# Mutating a minibinder against a DUF2750 domain-containing protein

The target is a DUF2750 domain-containing protein.

Target sequence: MTQSNTPNVPNDPSERFNLFFKAAATDKKIWLLIDEHGSVMLNTEDEECVPVWPSEEHALMWATGEWEGFTAEPISLAKWKSRWTHGLEDDELSLVVFPDQEGEGIVLYPDEFEMELTKREAKVKK

Starting binder sequence: SNNRSRSLLTDEERKVLKEAFKQVKRAVRESSVEEVKQLYIRIRRELIRNGMDVALDAVAFVVRKELARVKGLSDDELDKFMAEAEGAADEYN

The predicted pose of the binder on its target:
């Protein structure tokens, strides 16, 4: 009997980075974890980071332990560019892309994140 | 093959990048397009000189986006601006 439906979660943060931006550009949405107090925030050295995931399932898989009870929320790419990039910048927040269970992932400033998103969108439209 | 990526920026390099973003945004808001071009040339030369090649695309993206948003440059005007500035910056590094 073959198991085939486990979502791909690469160990390498660069592979997770590529998988995330490919999915976000294809599906035109970004997934966060949210509760009644706001989004998940992770501290990495000198930065507070909002984590993002490529799908609802990936976000919910991460939401264990103290994060159990958070819900996955999609943000459209248009809303991201018009509101989230600026808002995160104003709050001096960064993004951690598709973190592993220990919270490790590539960290981007909001403008860097939007650049990568825009580059990947151009590739998908072709 | 590829020996630079965004994951290779040190904490100090990330601070330099953040400051570059702030300078560009302030200049686009407060200065002429020609003054923004001169600032962008200086920032790009400094990044190359300090081996921060991985930050070049990010600063270019912010310059282009802010000029379009704040100064209203067309795609053709932006293409010319970026080509001239990057050509000037890259010539001496």
């Amino acid at each position: 009997m073959t198991q085939s439906n486990t979502p791909n979660v690469p160990n390498d943060p660069s592979e997770r980075f590529n998988l995330f931006f490919k999915a976000a550009a294809t599906d035109k949405k970004i997934w966060l974890l949210i509760d009644e107090h706001g989004s998940v925030m992770l501290n990495t050295e000198d930065e507070e980071c909002v984590p993002v995931w490529p799908s609802e399932e990936h976000a919910l898989m991460w939401a264990t332990g103290e994060w159990e009870g958070f819900t996955a929320e999609p943000i459209s790419l248009a809303k991201w560019k018009s509101r989230w990039t600026h808002g995160l910048e104003d709050d001096e927040l960064s993004l951690v892309v598709f973190p592993d269970q220990e919270g490790e992932g590539i960290v981007l400033y909001p403008d860097e994140f939007e650049m990568e998103l825009t580059k990947r969108e151009a590739k998908v439209k072709k | 093959s590829n020996n630079r990526s965004r994951s290779l920026l040190t904490d100090e390099e990330r601070k330099v990048l953040k400051e570059a973003f702030k300078q560009v945004k302030r200049a686009v808001r407060e200065s002429s397009v020609e003054e923004v071009k001169q600032l962008y040339i200086r920032i790009r030369r400094e990044l190359i000189r300090n081996g921060m090649d991985v930050a070049l695309d990010a600063v270019a993206f912010v310059v282009r986006k802010e000029l379009a948003r704040v100064k209203g440059l067309s795609d053709d005007e932006l293409d010319k601006f970026m080509a001239e500035a990057e050509g000037a910056a890259d010539e001496y590094n």

All structures and binding effects here are computed rather than measured, so they may be mistaken.

## Round 1: L9A and R14I

Binder L9, in the N-terminal loop, only grazes target E112. R14, in helix 1, forms salt bridges with target E47 and E112, hydrogen-bonds with V107 and Y109, and rests against Y109.

Predicted binding is greatly reduced. A9 has no lasting contact, and I14 keeps only the packing against target Y109. Isoleucine cannot pair with acids, which probably explains much of the loss, though L9A may contribute.

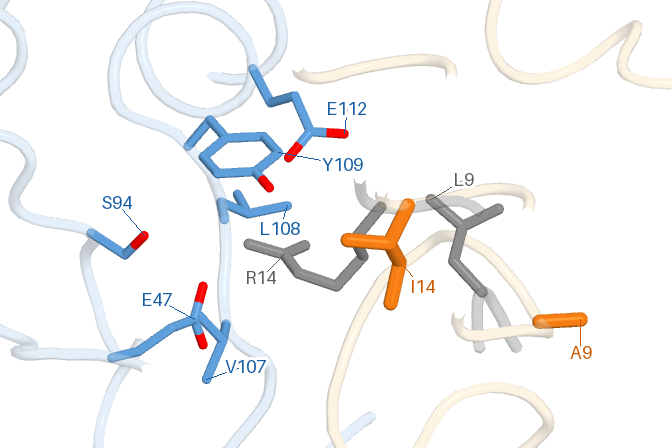
R14I and L9A near target E47, V107, Y109 and E112, with old side chains in gray, new ones in orange and target residues in blue. In every panel, a dashed line is a polar contact in that particular model; the discussion ignores those that don't recur across predictions.

## Round 2: L17F, K18R and F61L

The starting design remains the parent, the best design so far. Its helix 1 residues L17 and K18 touch target E112 and Y109 respectively, while F61, in helix 3, lies against target E114, M115 and T118.

The variant is expected to be a far weaker binder. It cannot be placed reliably on the target, so its contacts are unknown. Crowding at position 17 and lost surface at 61 are both plausible causes.

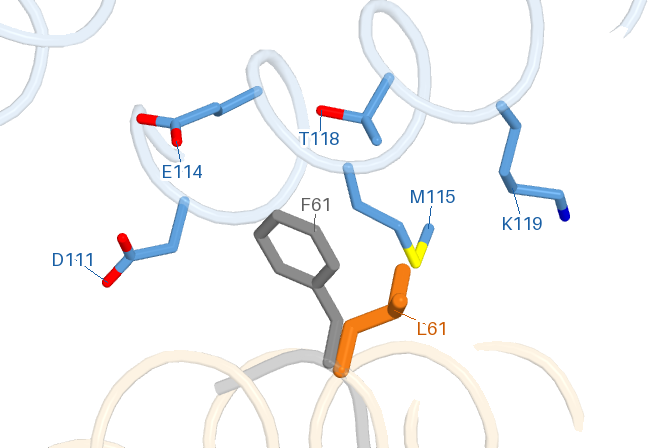
F61L beside target E114, M115 and T118.

## Round 3: L17F, D57L and F61L

L17F and F61L return, altering the contacts with target E112 and the M115 patch. With them comes a mutation of helix 3 residue D57, which brushes target M115 and K119.

This combination is predicted to be severely damaging, and again no dependable complex emerges. Suspicion falls on the two mutations shared with round 2, without separating them.

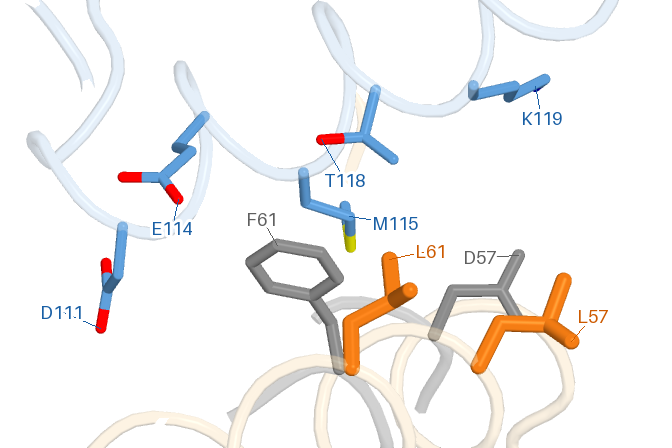
F61L and D57L near target M115, T118 and K119.

## Round 4: R14I, L17V and K65Y

Binder R14 pairs with target E47 and E112, and L17 leans on E112. K65, in helix 3, forms salt bridges with target D111 and E114.

Predicted binding is sharply reduced, and the binder's placement becomes uncertain. Removing positive charges that face such an acidic surface is a likely cause.

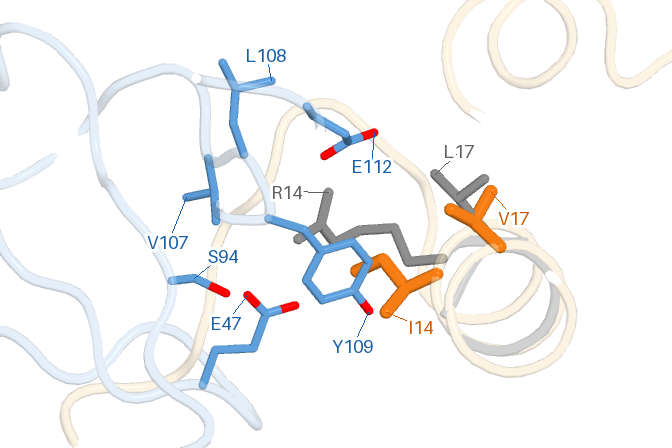
R14I and L17V near target E47, Y109 and E112.

## Round 5: S5F and Y40H

Neither S5, in the binder's N-terminal loop, nor Y40, in helix 2, makes a lasting contact with the target.

The pair is predicted to be advantageous, and the variant becomes the parent. F5 nestles against target L42, N43, T44, C49, V96 and V107, while H40 stays off the interface. The ring probably anchors the loop by covering a largely hydrophobic patch that serine leaves unused, although the mutations are not tested separately.

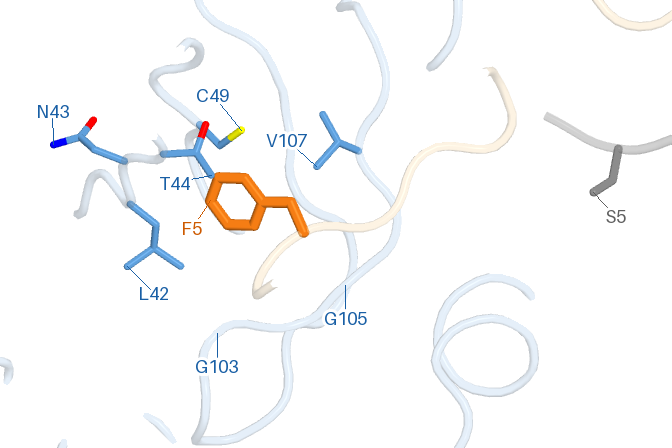
S5F among target L42, N43, T44, C49 and V107.

## Round 6: L17K and V62N

In the new parent, L17 sits against target E112, and V62, in helix 3, against target D111.

A much weaker binder is expected. Yet K17 forms salt bridges with target D111 and E112, and N62 hydrogen-bonds to D111. Elsewhere, F5 gains contact with target G103 to G105, but R6 loses target P13 and its salt bridge to E104, and R14 loses its backbone hydrogen bond to target Y109. The new polar pairs may not repay the cost of shedding water and disturbing the fit.

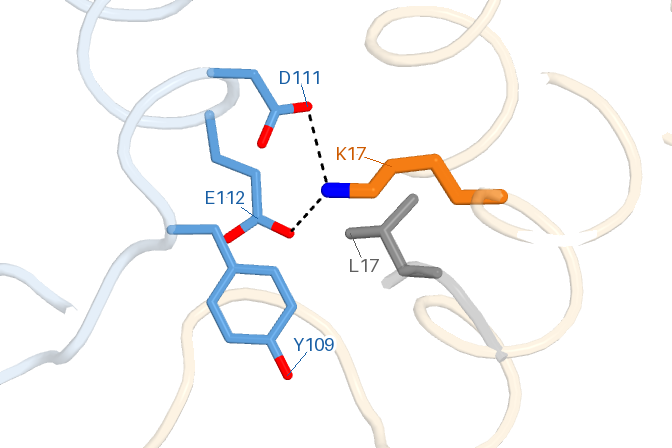
L17K beside target Y109, D111 and E112.

## Round 7: E86R and G87A

Binder E86 and G87 lie in helix 4 and have no steady target partners.

Predicted binding is essentially unchanged, so the parent stays. The new residues also miss the target, which may be why even a charge reversal matters little here.

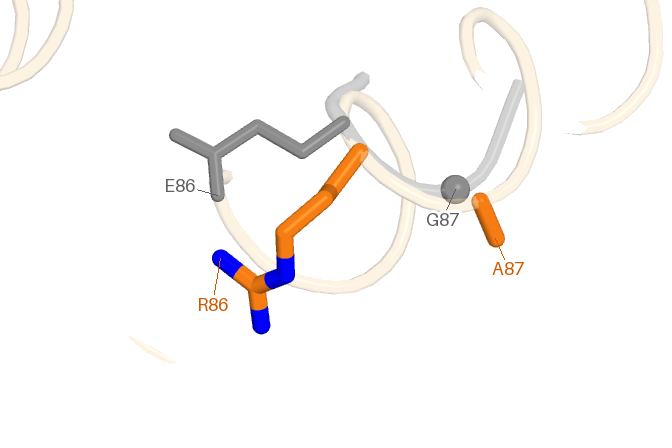
E86R and G87A, with no target residue close enough to draw.

## Round 8: R4Y, K25S and K65M

Binder loop residue R4 touches target G103 and shares a backbone hydrogen bond with G105. K25, in helix 1, pairs with target E89 and D111, and K65 with target D111 and E114.

These mutations are predicted to be highly damaging, leaving no trustworthy model of the complex. Each removes a positive charge, and the acids around target D111 would lose both lysine partners, a likely source of the decline.

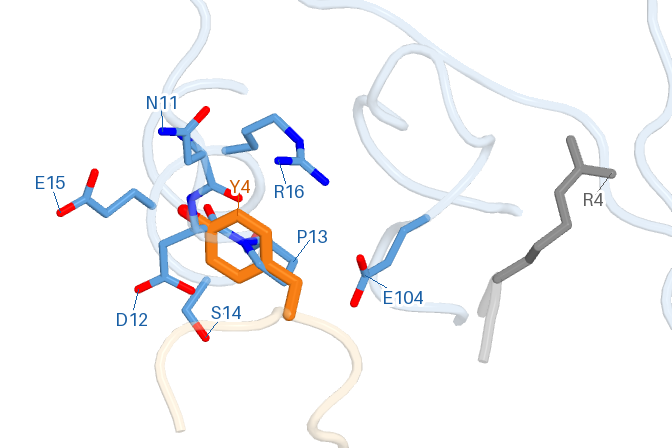
R4Y near target P13, E15 and E104.

## Round 9: F5L and K25Y

Binder F5 covers the patch around target L42 and V96, while K25 bridges target E89 and D111.

Predicted binding is reduced. L5 keeps target T44, C49, V96 and V107 but no longer reaches L42 or N43. Y25 lies against target E89 and D111 and hydrogen-bonds to D111, without the charge pairing. Binder L17 picks up target Y109, and K22 pairs with target E92, but these gains apparently cannot offset a smaller anchor and the lost salt bridges.

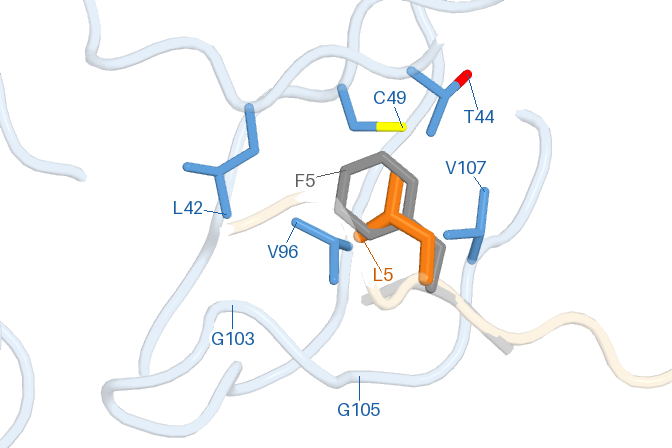
F5L among target L42, T44, C49, V96 and V107.

## Round 10: R14G and K25L

In this parent, R14 pairs with target E47 and holds Y109 through packing and a backbone hydrogen bond. K25 pairs with target E89 and D111.

The result is expected to be a far weaker binder, and its position on the target is unresolved. Neither replacement can form a salt bridge, and glycine may also loosen helix 1.

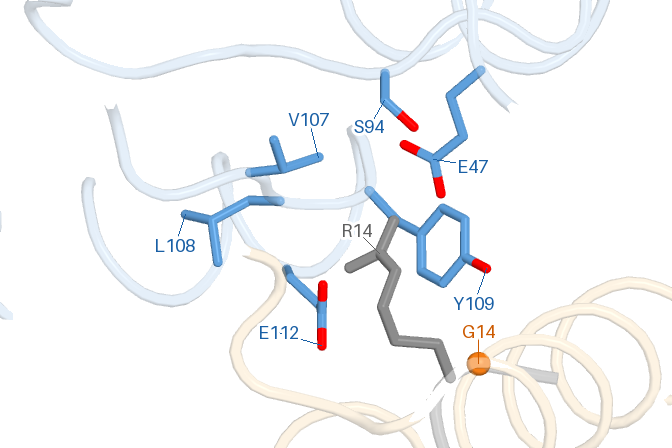
R14G near target E47, V107 and Y109.

## Round 11: D53N, A55L and F81L

Binder D53 and A55 belong to helix 3 and F81 to helix 4. None is in steady contact with the target.

Predicted binding is improved, and this variant takes over as parent. The new residues remain off the interface, while binder L8 gains target F17 and R6 loses target P13. These small shifts do not clearly explain the result. Altered packing within the binder, or one less negative charge near an acidic target, might help.

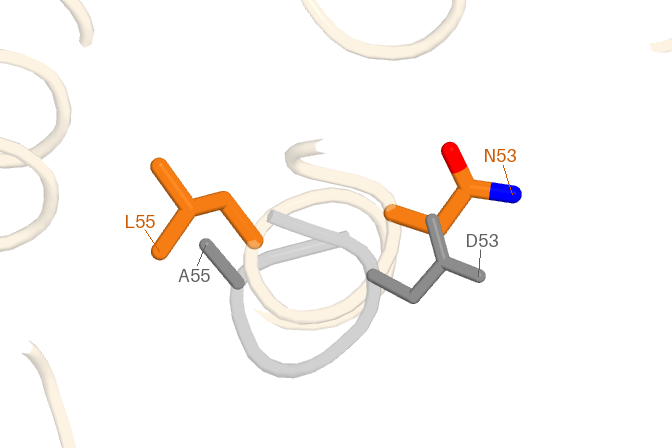
D53N and A55L, with no target residue near enough to show.

## Round 12: N3E, F5S and I48R

Binder N3 touches target L42 and G103 and hydrogen-bonds to the backbone of N43. F5 occupies its patch, now including target E47. I48, in helix 2, has no target partner.

The set is predicted to be damaging. E3 and R48 make no lasting contacts, and S5 merely skims target P13, G105 and I106. Binder R6 and L8 lose target I106 and F17 respectively, though R14 regains target E112. The loop seems to lose much of its grip.

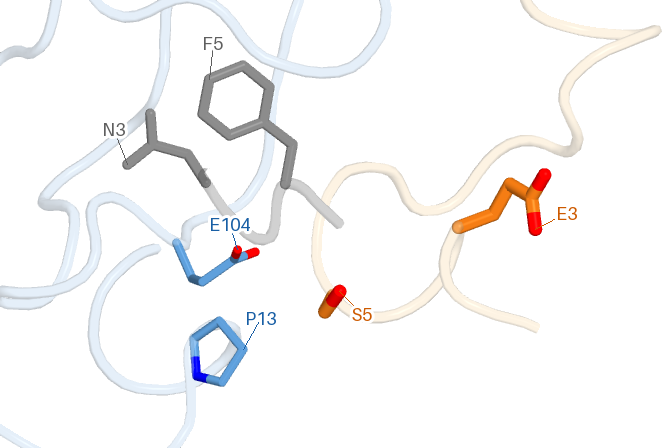
F5S and N3E with target P13 and E104.

## Round 13: R4E, A58V and F61L

Binder R4 now rests on target E104. In helix 3, A58 touches target M115, and F61 spans target E114, M115 and T118.

Predicted binding is heavily reduced. V58 touches target E112 and M115, but L61 retains only M115. E4 loses contact, binder R6 loses its packing on target E104 and I106, and F5 loses target E47. Repulsion between E4 and target E104, along with leucine's smaller surface, could account for this.

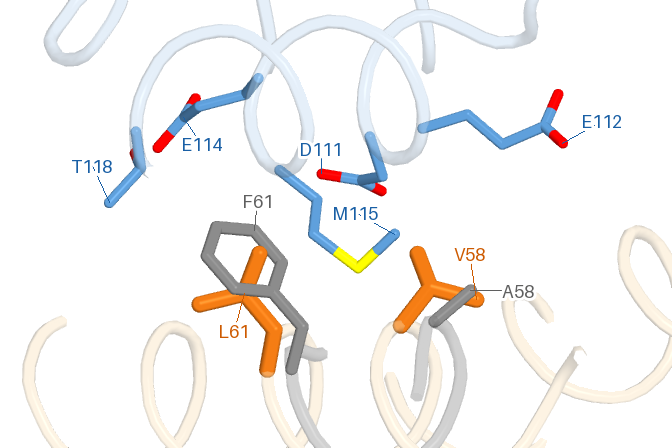
F61L and A58V beside target E112, E114, M115 and T118.

## Round 14: L8D and F61I

Binder loop residue L8 lies against target F17 and I106, and F61 against the target helix around M115.

The pair is predicted to be very damaging, and no convincing binding geometry is found. Aspartate would put a charge against hydrophobic side chains, while isoleucine probably covers less of the target helix than a ring does.

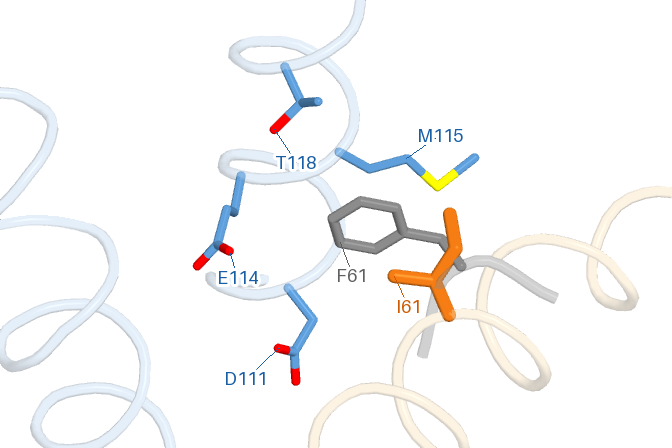
F61I beside target E114, M115 and T118.

## Round 15: L8F, K18F and A58M

Binder L8 contacts target F17 and I106, K18 contacts target Y109, and A58 contacts target M115.

Together the mutations are predicted to be tolerated, with no clear gain, and the parent is kept. Each new residue retains its predecessor's partners, and M58 adds target E112. Binder F21 loses that same glutamate, while K25 adds packing on target E89. These sites seem to have room for larger hydrophobic groups, and K18's charge appears dispensable in this combination.

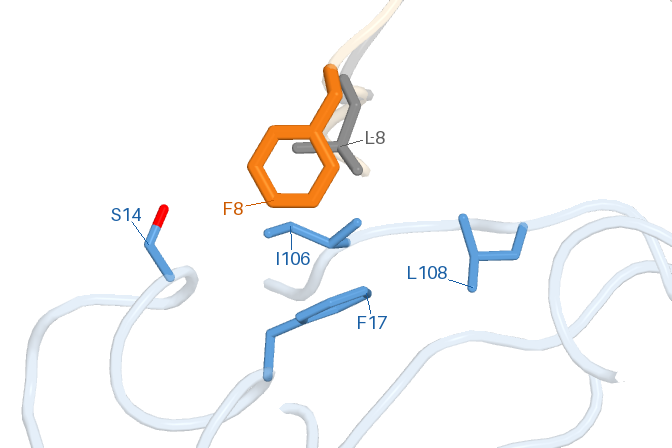
L8F near target F17, I106 and L108.

## Round 16: N3L, R6S and F61N

Binder N3 hydrogen-bonds to the backbone of target N43. R6 pairs with target E104, touches I106, and makes backbone hydrogen bonds with G105 and V107. F61 covers the target's M115 patch.

A substantially weaker binder is expected, with no reliable placement. Leucine lacks a side-chain hydrogen-bonding group, serine lacks the charge, and asparagine lacks the hydrophobic ring. Any of these losses could matter.

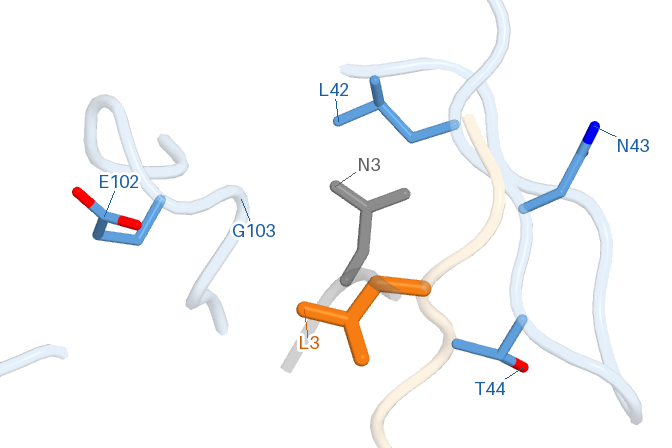
N3L near target L42, N43 and G103.

## Round 17: F21N, A58S and F61P

Binder F21, in helix 1, lies across target Y109, D111 and E112. A58 and F61 both meet target M115.

Predicted binding is drastically reduced, and the modelled complex is too uncertain to read. Both aromatic contacts are removed at once, and proline probably distorts helix 3 as well.

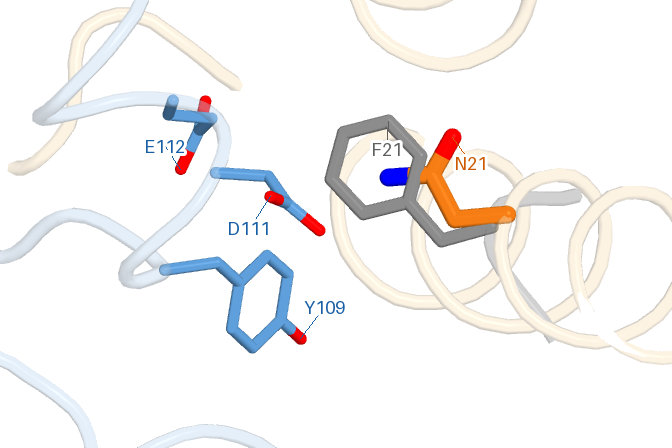
F21N beside target Y109, D111 and E112.

## Round 18: F5S and A85G

Binder F5 fills the patch around target L42, V96 and V107. A85, in helix 4, is off the interface.

The mutations are predicted to be damaging. S5 makes only a backbone hydrogen bond with target I106, and G85 has no target contact. Binder N3, R4 and R6 lose their holds on target N43, E104 and I106 respectively. As in round 12, removing the ring appears to unsettle its neighbours, though glycine could also weaken helix 4.

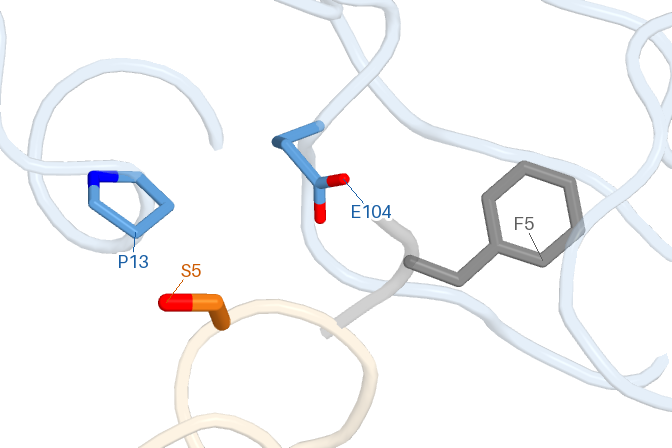
F5S with target P13 and E104.

## The resulting design

The best design is the round 11 variant, carrying S5F, Y40H, D53N, A55L and F81L. It is expected to be a far stronger binder than the starting design, with a confidently modelled interface.

Final binder sequence: SNNRFRSLLTDEERKVLKEAFKQVKRAVRESSVEEVKQLHIRIRRELIRNGMNVLLDAVAFVVRKELARVKGLSDDELDKLMAEAEGAADEYN

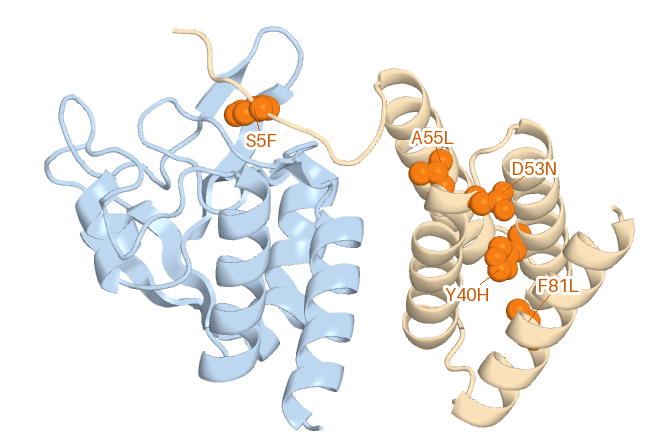
The whole final complex, with the target in pale blue, the binder in pale orange and side chains that differ from the start as orange spheres.

## What this target wants from a binder

The predictions favor a large hydrophobic anchor at binder position 5, with phenylalanine the best of those tried on the patch around target L42, C49, V96 and V107. Nearby, they favor N3 for its hydrogen bond, R4 and R6 beside target E104, and leucine or phenylalanine at position 8 against target F17 and I106.

On the helices, they favor positive side chains at R14, K25 and K65, facing target E47, E89, D111 and E114. Hydrophobic packing comes from L17, F21, V62 and especially F61, whose every replacement appears in a variant predicted to be far weaker. Positions 18 and 58 seem more permissive.

The changes to avoid are shrinking the aromatic anchors, removing the salt-bridging charges, adding acids to the N-terminal loop, and trading the packing at 17 and 62 for polar pairs. Because mutations are always tested in groups, each single-position preference remains an inference.